# Designing a nanobody against an ArsR family regulator

The target is an ArsR family transcriptional regulator from Pseudonocardiaceae.

Target sequence: MDSGGHKRCVPLGQGMDPAEARRIAEIFKALSSPVRLELLRLLQLAPSGESCVCDLVDSVGLSQGTVSHHLRVLAEAGLVRGERRGTWGWYVAIPERLEEVGRLLGQPIGSM

Starting nanobody, numbered sequentially along the chain: QVQLQESGGGLVQAGGSLRLSCAASGSTFRFETMDWDRQAPGKQRELVATIDLQLGPNYADSVKGRFTISRDNAKNTVYLQMNSLKPEDTAVYYCNAKLFDDDDKEYNYWGQGTQVTVSS

Structure prediction before any mutation:
């Protein structure tokens, strides 16, 4: 019956632990950039699972400083890890963090 | 309120050396990238050297092997050691620093420049 619209709201259970919600929100904040999404994609596609910053700079067409900034933001969120090898930094994606978020968001919502 | 101040320019004979300094004030943040650019009269400004917190130094081809960029993070200062100077290196040298905010907005800070004149 659609005469009254929706039922009155009932209390919902607790959706997510507040500390976990803050941690997950920080990951989504790091992902809320087209440049950072492209950098993560490039790292995930890298044949050895890692790439030097020189190749990343060439691929995205931004300055070295801009790419370095975005990699730092991703690293602070735990999405990539980097080390310096000679002149260039080398970075690898950390897929476990993305898998964690994907499992949370992909879980069936049982309300029907 | 970030201010960059260059120093160390001057007149030098070809083959000589100079050391430029650029000190940042008004901020305790460590800049992601600090650069030296130069502009000769009638020419476009060009990048000479860059130093990045994560990536280390890079140089224009015209100065590789002669110039060395370095930074002292405790003093928020970047240096450019210029050896084997040529008349072609005559220019105003500018310091640049980049900072990014939480929304990924880039802020560029430029110094006023220091003159380097290389005579033969």
């Amino acid at each position: 019956m659609d005469s009254g619209g929706h039922k009155r709201c009932v209390p919902l259970g607790q959706g997510m632990d507040p500390a976990e919600a803050r941690r997950i929100a920080e990951i989504f904040k790091a992902l809320s950039s087209p440049v950072r999404l492209e950098l993560l994609r490039l790292l995930q596609l890298a044949p050895s699972g890692e790439s030097c910053v020189c190749d990343l700079v060439d691929s995205v067409g931004l300055s070295q400083g801009t790419v370095s900034h975005h990699l730092r933001v991703l690293a602070e969120a735990g999405l990539v890890r980097g080390e310096r090898r000679g002149t260039w930094g080398w970075y690898v994606a950390i897929p476990e963090r993305l898998e964690e978020v994907g499992r949370l968001l992909g879980q069936p919502i049982g309300s029907m | 309120q970030v201010q960059l101040q260059e120093s160390g320019g001057g007149l030098v004979q070809a083959g000589g050396s100079l050391r430029l300094s650029c000190a940042a004030s008004g901020s305790t943040f460590r800049f992601e990238t600090m650069d030296w650019d130069r502009q000769a009269p009638g020419k476009q400004r060009e990048l000479v050297a860059t130093i990045d917190l994560q990536l280390g130094p890079n140089y224009a081809d015209s100065v590789k092997g002669r110039f060395t960029i370095s930074r002292d993070n405790a003093k928020n200062t970047v240096y450019l050691q210029m050896n084997s100077l040529k008349p072609e290196d005559t220019a105003v040298y500018y310091c640049n620093a980049k900072l990014f905010d939480d929304d990924d907005k880039e802020y560029n800070y430029w110094g006023q420049g220091t003159q380097v004149t290389v005579s033969s």

Every structure and change in binding described here is computed, not measured.

## Mutant 1

Might the F29S/Q54M/L55F mutant be expected to bind the target more poorly than the starting design?

Prediction: No; it should bind better, and it becomes the running best. In CDR2, Q54 hydrogen-bonds to target S68 and Y91, whereas M54 keeps backbone-mediated bonds to both and packs against S68, L71, R72 and Y91. L55 touches only target V53, but F55 also reaches Q64, V67, S68, L71 and Y91. Position 29 in CDR1 makes no lasting contact either way. Fuller coverage of a partly hydrophobic patch probably helps, though no change is tested alone.

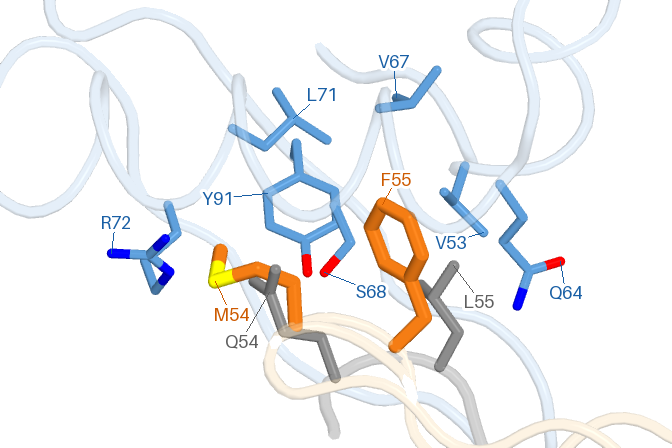
L55F and Q54M near target V53, S68, L71 and Y91, with old side chains gray, new ones orange and target residues blue. Throughout, dashed lines are the polar contacts of just the one model drawn; only those that persist from model to model count as bonds in the text.

## Mutant 2

Summarise the binding consequence of E32Y/D52L/F100K.

Prediction: Greatly reduced binding, with no reliable placement on the target. In the running best, E32 in CDR1 forms a salt bridge with target R72, D52 in CDR2 hydrogen-bonds to target Q64, and F100 in CDR3 lies against target G65, T66 and H69. Losing two acids and adding a lysine may suit this arginine-bearing surface poorly.

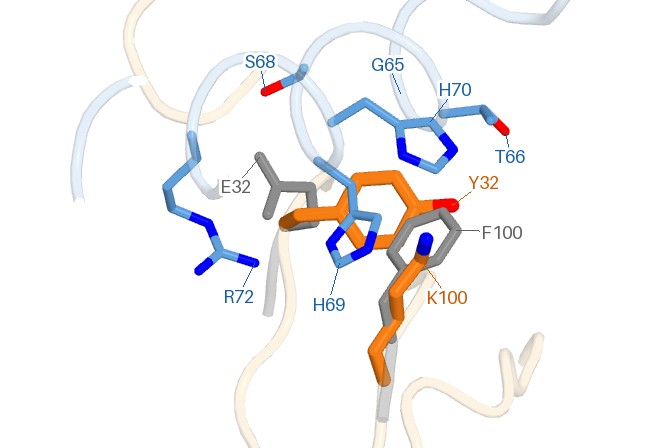
E32Y and F100K laid onto the earlier pose, near target G65, H69 and R72.

## Mutant 3

Does E32Y/D52S/N58Y bind more tightly than the running best?

Prediction: No; binding should be far weaker, and no dependable pose emerges. N58 in CDR2 only grazes target Q64 and W88, so it has little to lose. As in mutant 2, both acids go, and tyrosine cannot reproduce the charge pairing of E32 with target R72.

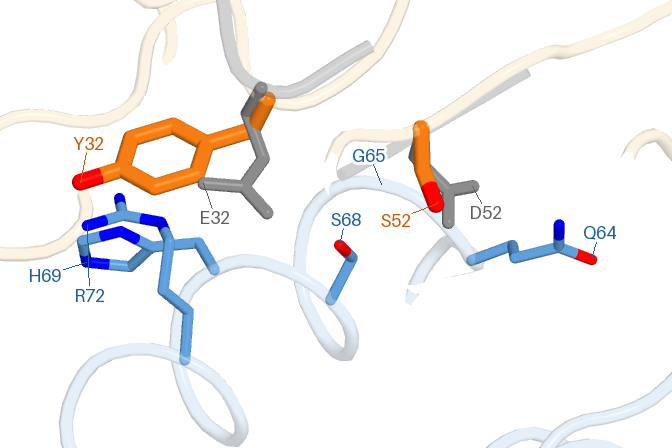
E32Y and D52S laid onto the earlier pose, near target Q64, S68 and R72.

## Mutant 4

Describe the binding consequence of R30Q/D52T/K98Q.

Prediction: Improvement. All three changes carry forward. R30 in CDR1 sits near target R72, so neutral glutamine plausibly relieves repulsion. In CDR3, Q98 rests against target G65, where K98 has no stable contact. T52 gives up the hydrogen bond to target Q64 but still packs against S68. The acid at 52 is therefore dispensable here, which casts more suspicion on E32Y in mutants 2 and 3.

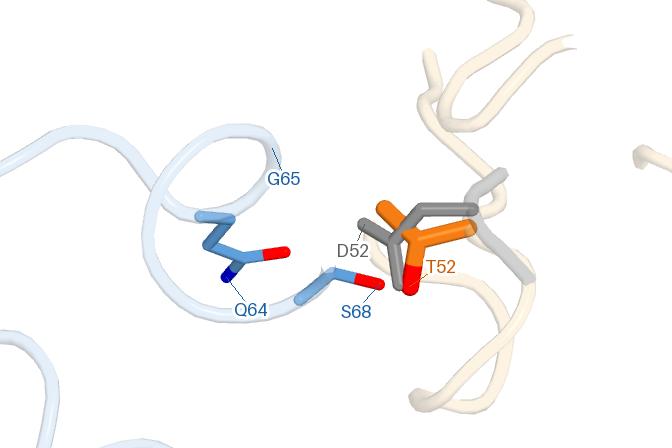
D52T beside target Q64, G65 and S68.

## Mutant 5

Label F100R/D104T as gain, loss or neutral for binding.

Prediction: Loss, and a large one, leaving the pose uncertain. In the running best, D104 in CDR3 forms a salt bridge with target R36, hydrogen-bonds to H69 and packs against H70. Threonine lacks the charge for that bridge, while arginine at 100 replaces a flat ring with a positive group. Either could be responsible.

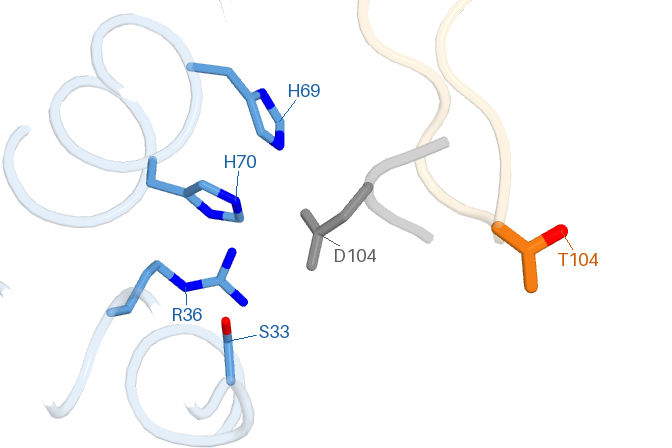
D104T laid onto the earlier pose, near target R36, H69 and H70.

## Mutant 6

Might E32D/T33I/F100Y be expected to bind more poorly?

Prediction: Yes, much poorer binding is expected, without a credible pose. E32 hydrogen-bonds to target S68 and the H69 backbone while pairing with R72. Aspartate keeps the charge but may be too short to do all this. T33 in CDR1 just brushes target G65, and the added bulk there or at 100 could also matter.

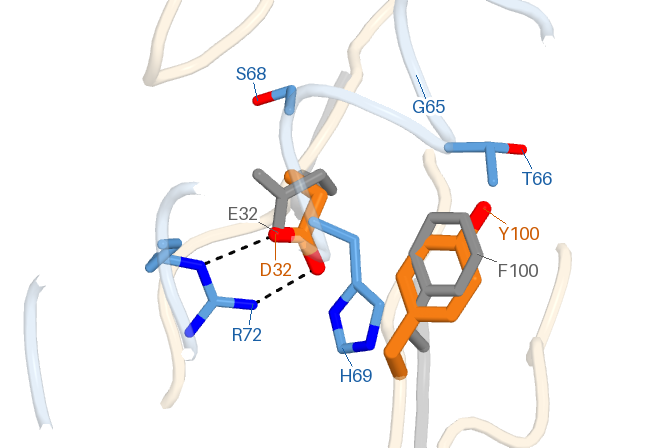
E32D and F100Y near target G65, T66, H69 and R72.

## Mutant 7

Summarise the binding consequence of Q98K/L99D/F100Y.

Prediction: Reduced binding. Y100 preserves the ring's packing against target G65, T66 and H69 and adds hydrogen bonds to T66. However, K98 loses the contact with G65, and position 99 stays off the target either way. The new bonds apparently do not offset the other effects. Since Y100 can be accommodated here, the CDR1 changes look likelier to have upset mutant 6.

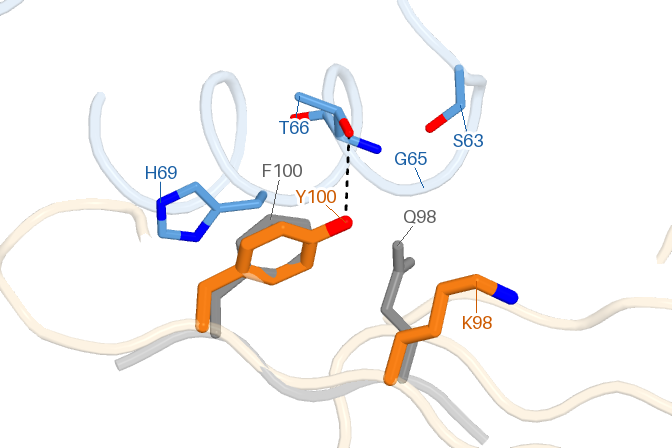
F100Y and Q98K near target S63, G65, T66 and H69.

## Mutant 8

Does P57A/D104F bind more tightly than the running best?

Prediction: No; binding should be far weaker, with no trustworthy pose. P57 in CDR2 makes only glancing contact with target R84. The likelier cause is D104F, which puts a bulky, uncharged ring where aspartate engages target R36 and H69.

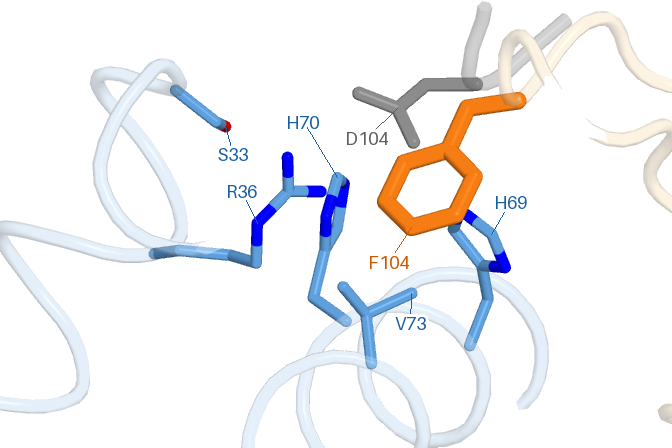
D104F laid onto the earlier pose, near target R36, H69 and H70.

## Mutant 9

Describe the binding consequence of G56I/Q98Y/F100Y.

Prediction: Decline. In CDR2, G56 only skims target R84, while I56 packs against W88 and G89. Y100 again hydrogen-bonds to target T66. But Y98 loses the contact with target G65, and nearby M54 lets go of target S68 and L71. The new contacts may come at the expense of the existing fit.

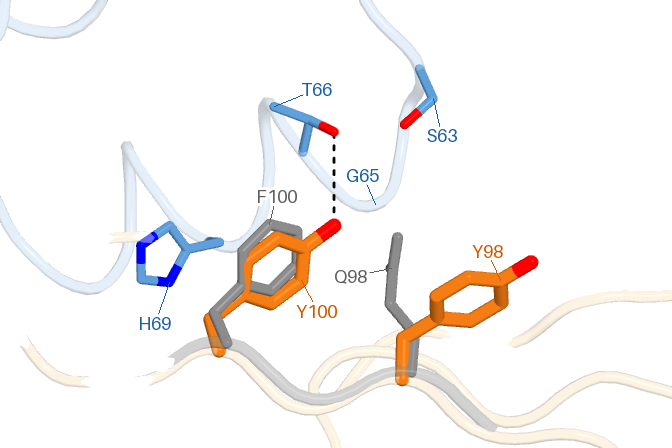
F100Y and Q98Y near target S63, G65, T66 and H69.

## Mutant 10

Label T50S/L53P as gain, loss or neutral for binding.

Prediction: Gain, and this becomes the running best. Both positions lose contact: S50 drops a faint touch on target Q64, and P53 only brushes S68, whereas L53 packs against R72. Meanwhile binder T52 and M54 leave target S68, and M54 settles against the strand at G82, E83 and R84. Proline restricts the backbone, so it may help by shaping CDR2, although T50S could contribute.

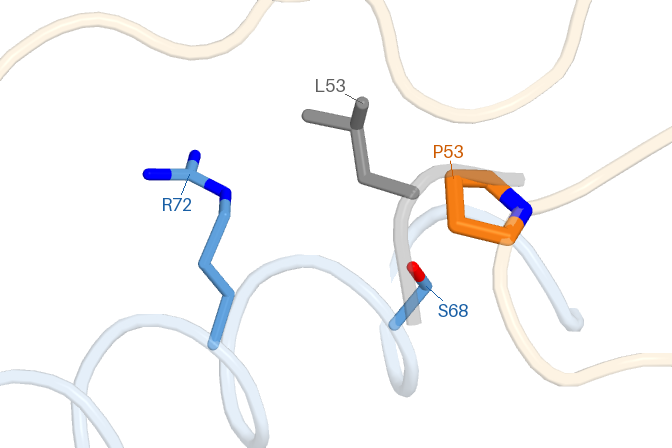
L53P beside target S68 and R72.

## Mutant 11

Might F55T/D101Q/D104G be expected to bind more poorly?

Prediction: Yes, far poorer binding is expected, and the pose is unresolved. F55 now covers target V53, V57, Q64, S68 and W88, an area too broad for threonine. Glycine at 104 removes the salt bridge to target R36, while D101 in CDR3 has only a light touch on H69 to lose. Two likely anchors disappear together.

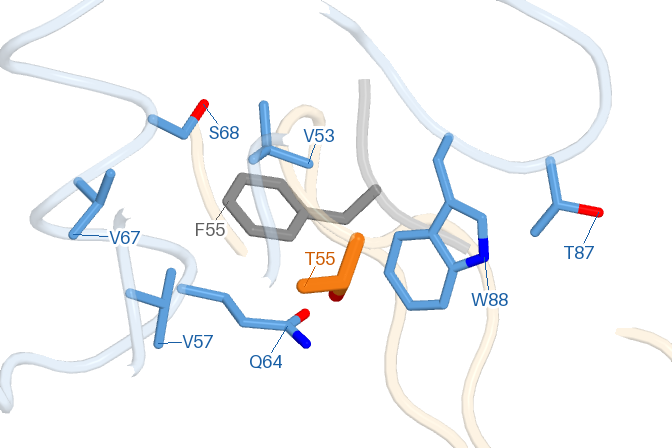
F55T laid onto the earlier pose, near target V53, V57, Q64 and W88.

## Mutant 12

Summarise the binding consequence of T52D/P53L/M54N.

Prediction: Reduced binding. Positions 52 and 53 revert to their starting residues, with D52 hydrogen-bonding to target S68 and L53 grazing R72. N54 keeps the backbone bond that M54 makes to target G89 and hydrogen-bonds to S68 and Y91, but loses the packing along G82, E83 and R84. Extra polar bonds seem a poor exchange for methionine's long, nonpolar side chain.

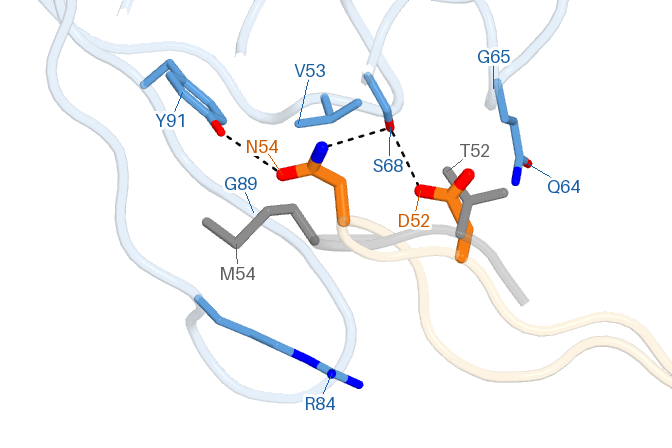
M54N and T52D near target S68, R84, G89 and Y91.

## Mutant 13

Does T33N/F55Y/P57L bind more tightly than the running best?

Prediction: No; binding should be weaker. N33 sits closer against target G65, and L57 gains packing and a backbone bond with target T87. Y55, however, leaves target V53 and V57 for R84, keeping W88. It takes over the backbone bond to G89 from M54, which also loses E83 and R84. The hydroxyl may suit the valine patch poorly, or losing P57 may rearrange the loop.

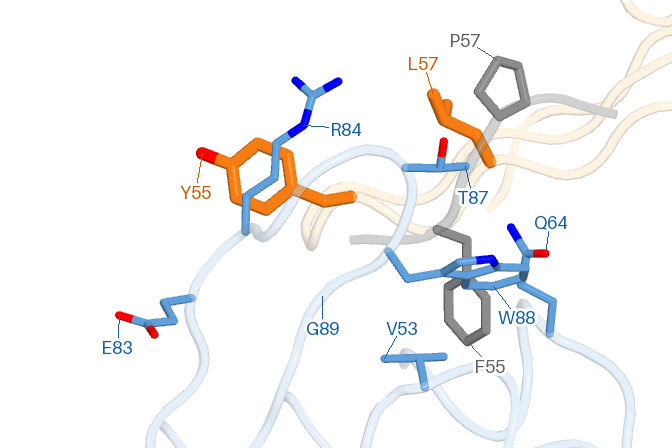
F55Y and P57L near target V53, R84, T87, W88 and G89.

## Mutant 14

Describe the binding consequence of F100S/D101S/D103R.

Prediction: Decline. It is a steep one, and the binder finds no convincing placement. Serine is too small to replace F100 against target G65, T66 and H69. D101 and D103 make little or no contact, but replacing them leaves CDR3 much less negative, which may be unfavorable near the target's arginines.

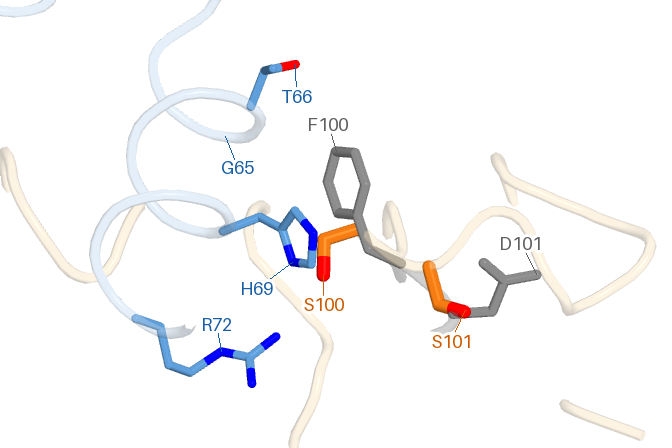
F100S and D101S laid onto the earlier pose, near target G65, T66, H69 and R72.

## Mutant 15

Label E32R/T33R as gain, loss or neutral for binding.

Prediction: Loss, by a wide margin, with no reliable pose. Reversing the charge at 32 would turn the salt bridge with target R72 into repulsion. A second arginine adds bulk and charge where T33 just reaches target G65.

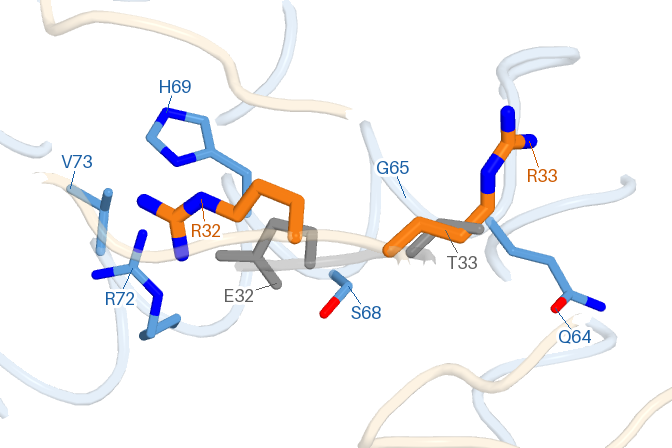
E32R and T33R laid onto the earlier pose, near target G65, S68, H69 and R72.

## Mutant 16

Might P57K/D101E/D102N be expected to bind more poorly?

Prediction: Yes, much poorer binding is expected. P57 has no lasting contact, D101 and D102 only brush target H69 and K29 respectively, and none of the replacements engages the target. The pose shifts, with E32 exchanging target S68 for a hydrogen bond to H69, and M54 losing target G82. The contacts do not explain so large a drop.

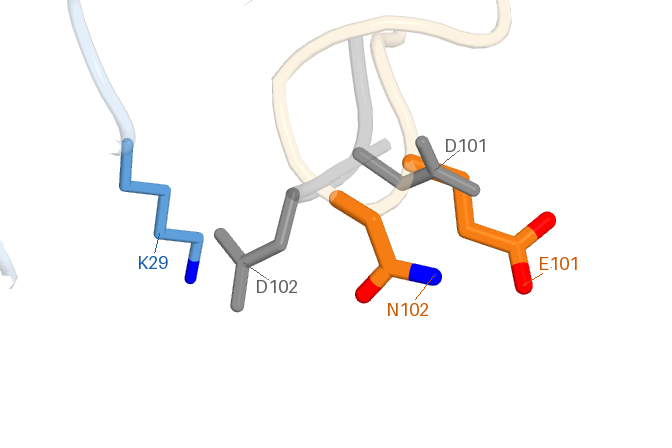
D102N and D101E with target K29.

## Mutant 17

Summarise the binding consequence of M54H/F100N/D104Y.

Prediction: Greatly reduced binding, with no dependable pose. Histidine is more polar and less flexible than M54, which follows the target's strands. Asparagine removes the ring against target H69, and tyrosine removes the charge facing R36. The three effects cannot be separated.

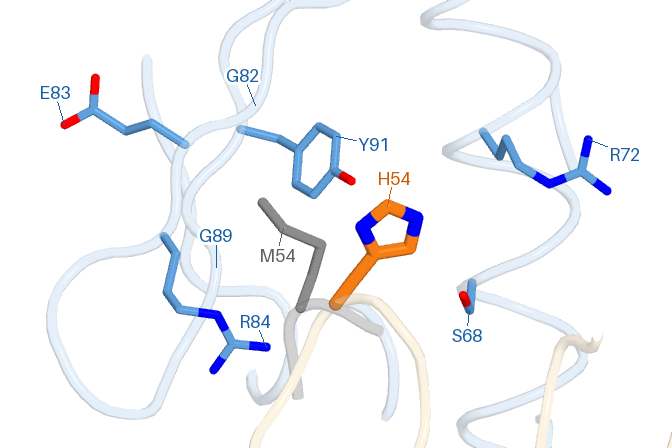
M54H laid onto the earlier pose, near target G82, E83, R84 and Y91.

## What the target wants

The overall best is mutant 10, carrying F29S, R30Q, T50S, D52T, L53P, Q54M, L55F and K98Q. It is predicted to bind far better than the starting design, with moderate confidence in the modelled interface.

Final sequence: QVQLQESGGGLVQAGGSLRLSCAASGSTSQFETMDWDRQAPGKQRELVASITPMFGPNYADSVKGRFTISRDNAKNTVYLQMNSLKPEDTAVYYCNAQLFDDDDKEYNYWGQGTQVTVSS

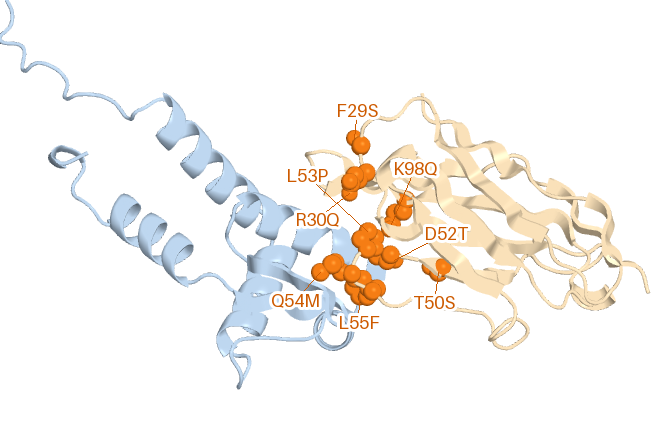
The final complex, with the target pale blue, the binder pale orange and side chains that differ from the start as orange spheres.

The predictions favor two acidic anchors on the binder: E32 for target R72 and S68, and D104 for target R36 and H69. Every mutant that replaces either fares far worse, though always alongside other changes. Position 100 appears to need an aromatic ring against target G65, T66 and H69, and tyrosine shows no advantage over phenylalanine in the combinations tried.

In CDR2, the predictions favor nonpolar packing, with flexible M54 along target G82 to R84 and Y91, and F55 against V53, V57 and W88. P53 may shape this loop, while G56 makes a backbone bond to target T87. Neutral T52 and Q98 add packing against target Q64 and G65, respectively.

The changes to avoid appear to be added positive charge near the target's arginines, loss of either acidic anchor, and polar replacements at 54 and 55, even when they bring new hydrogen bonds.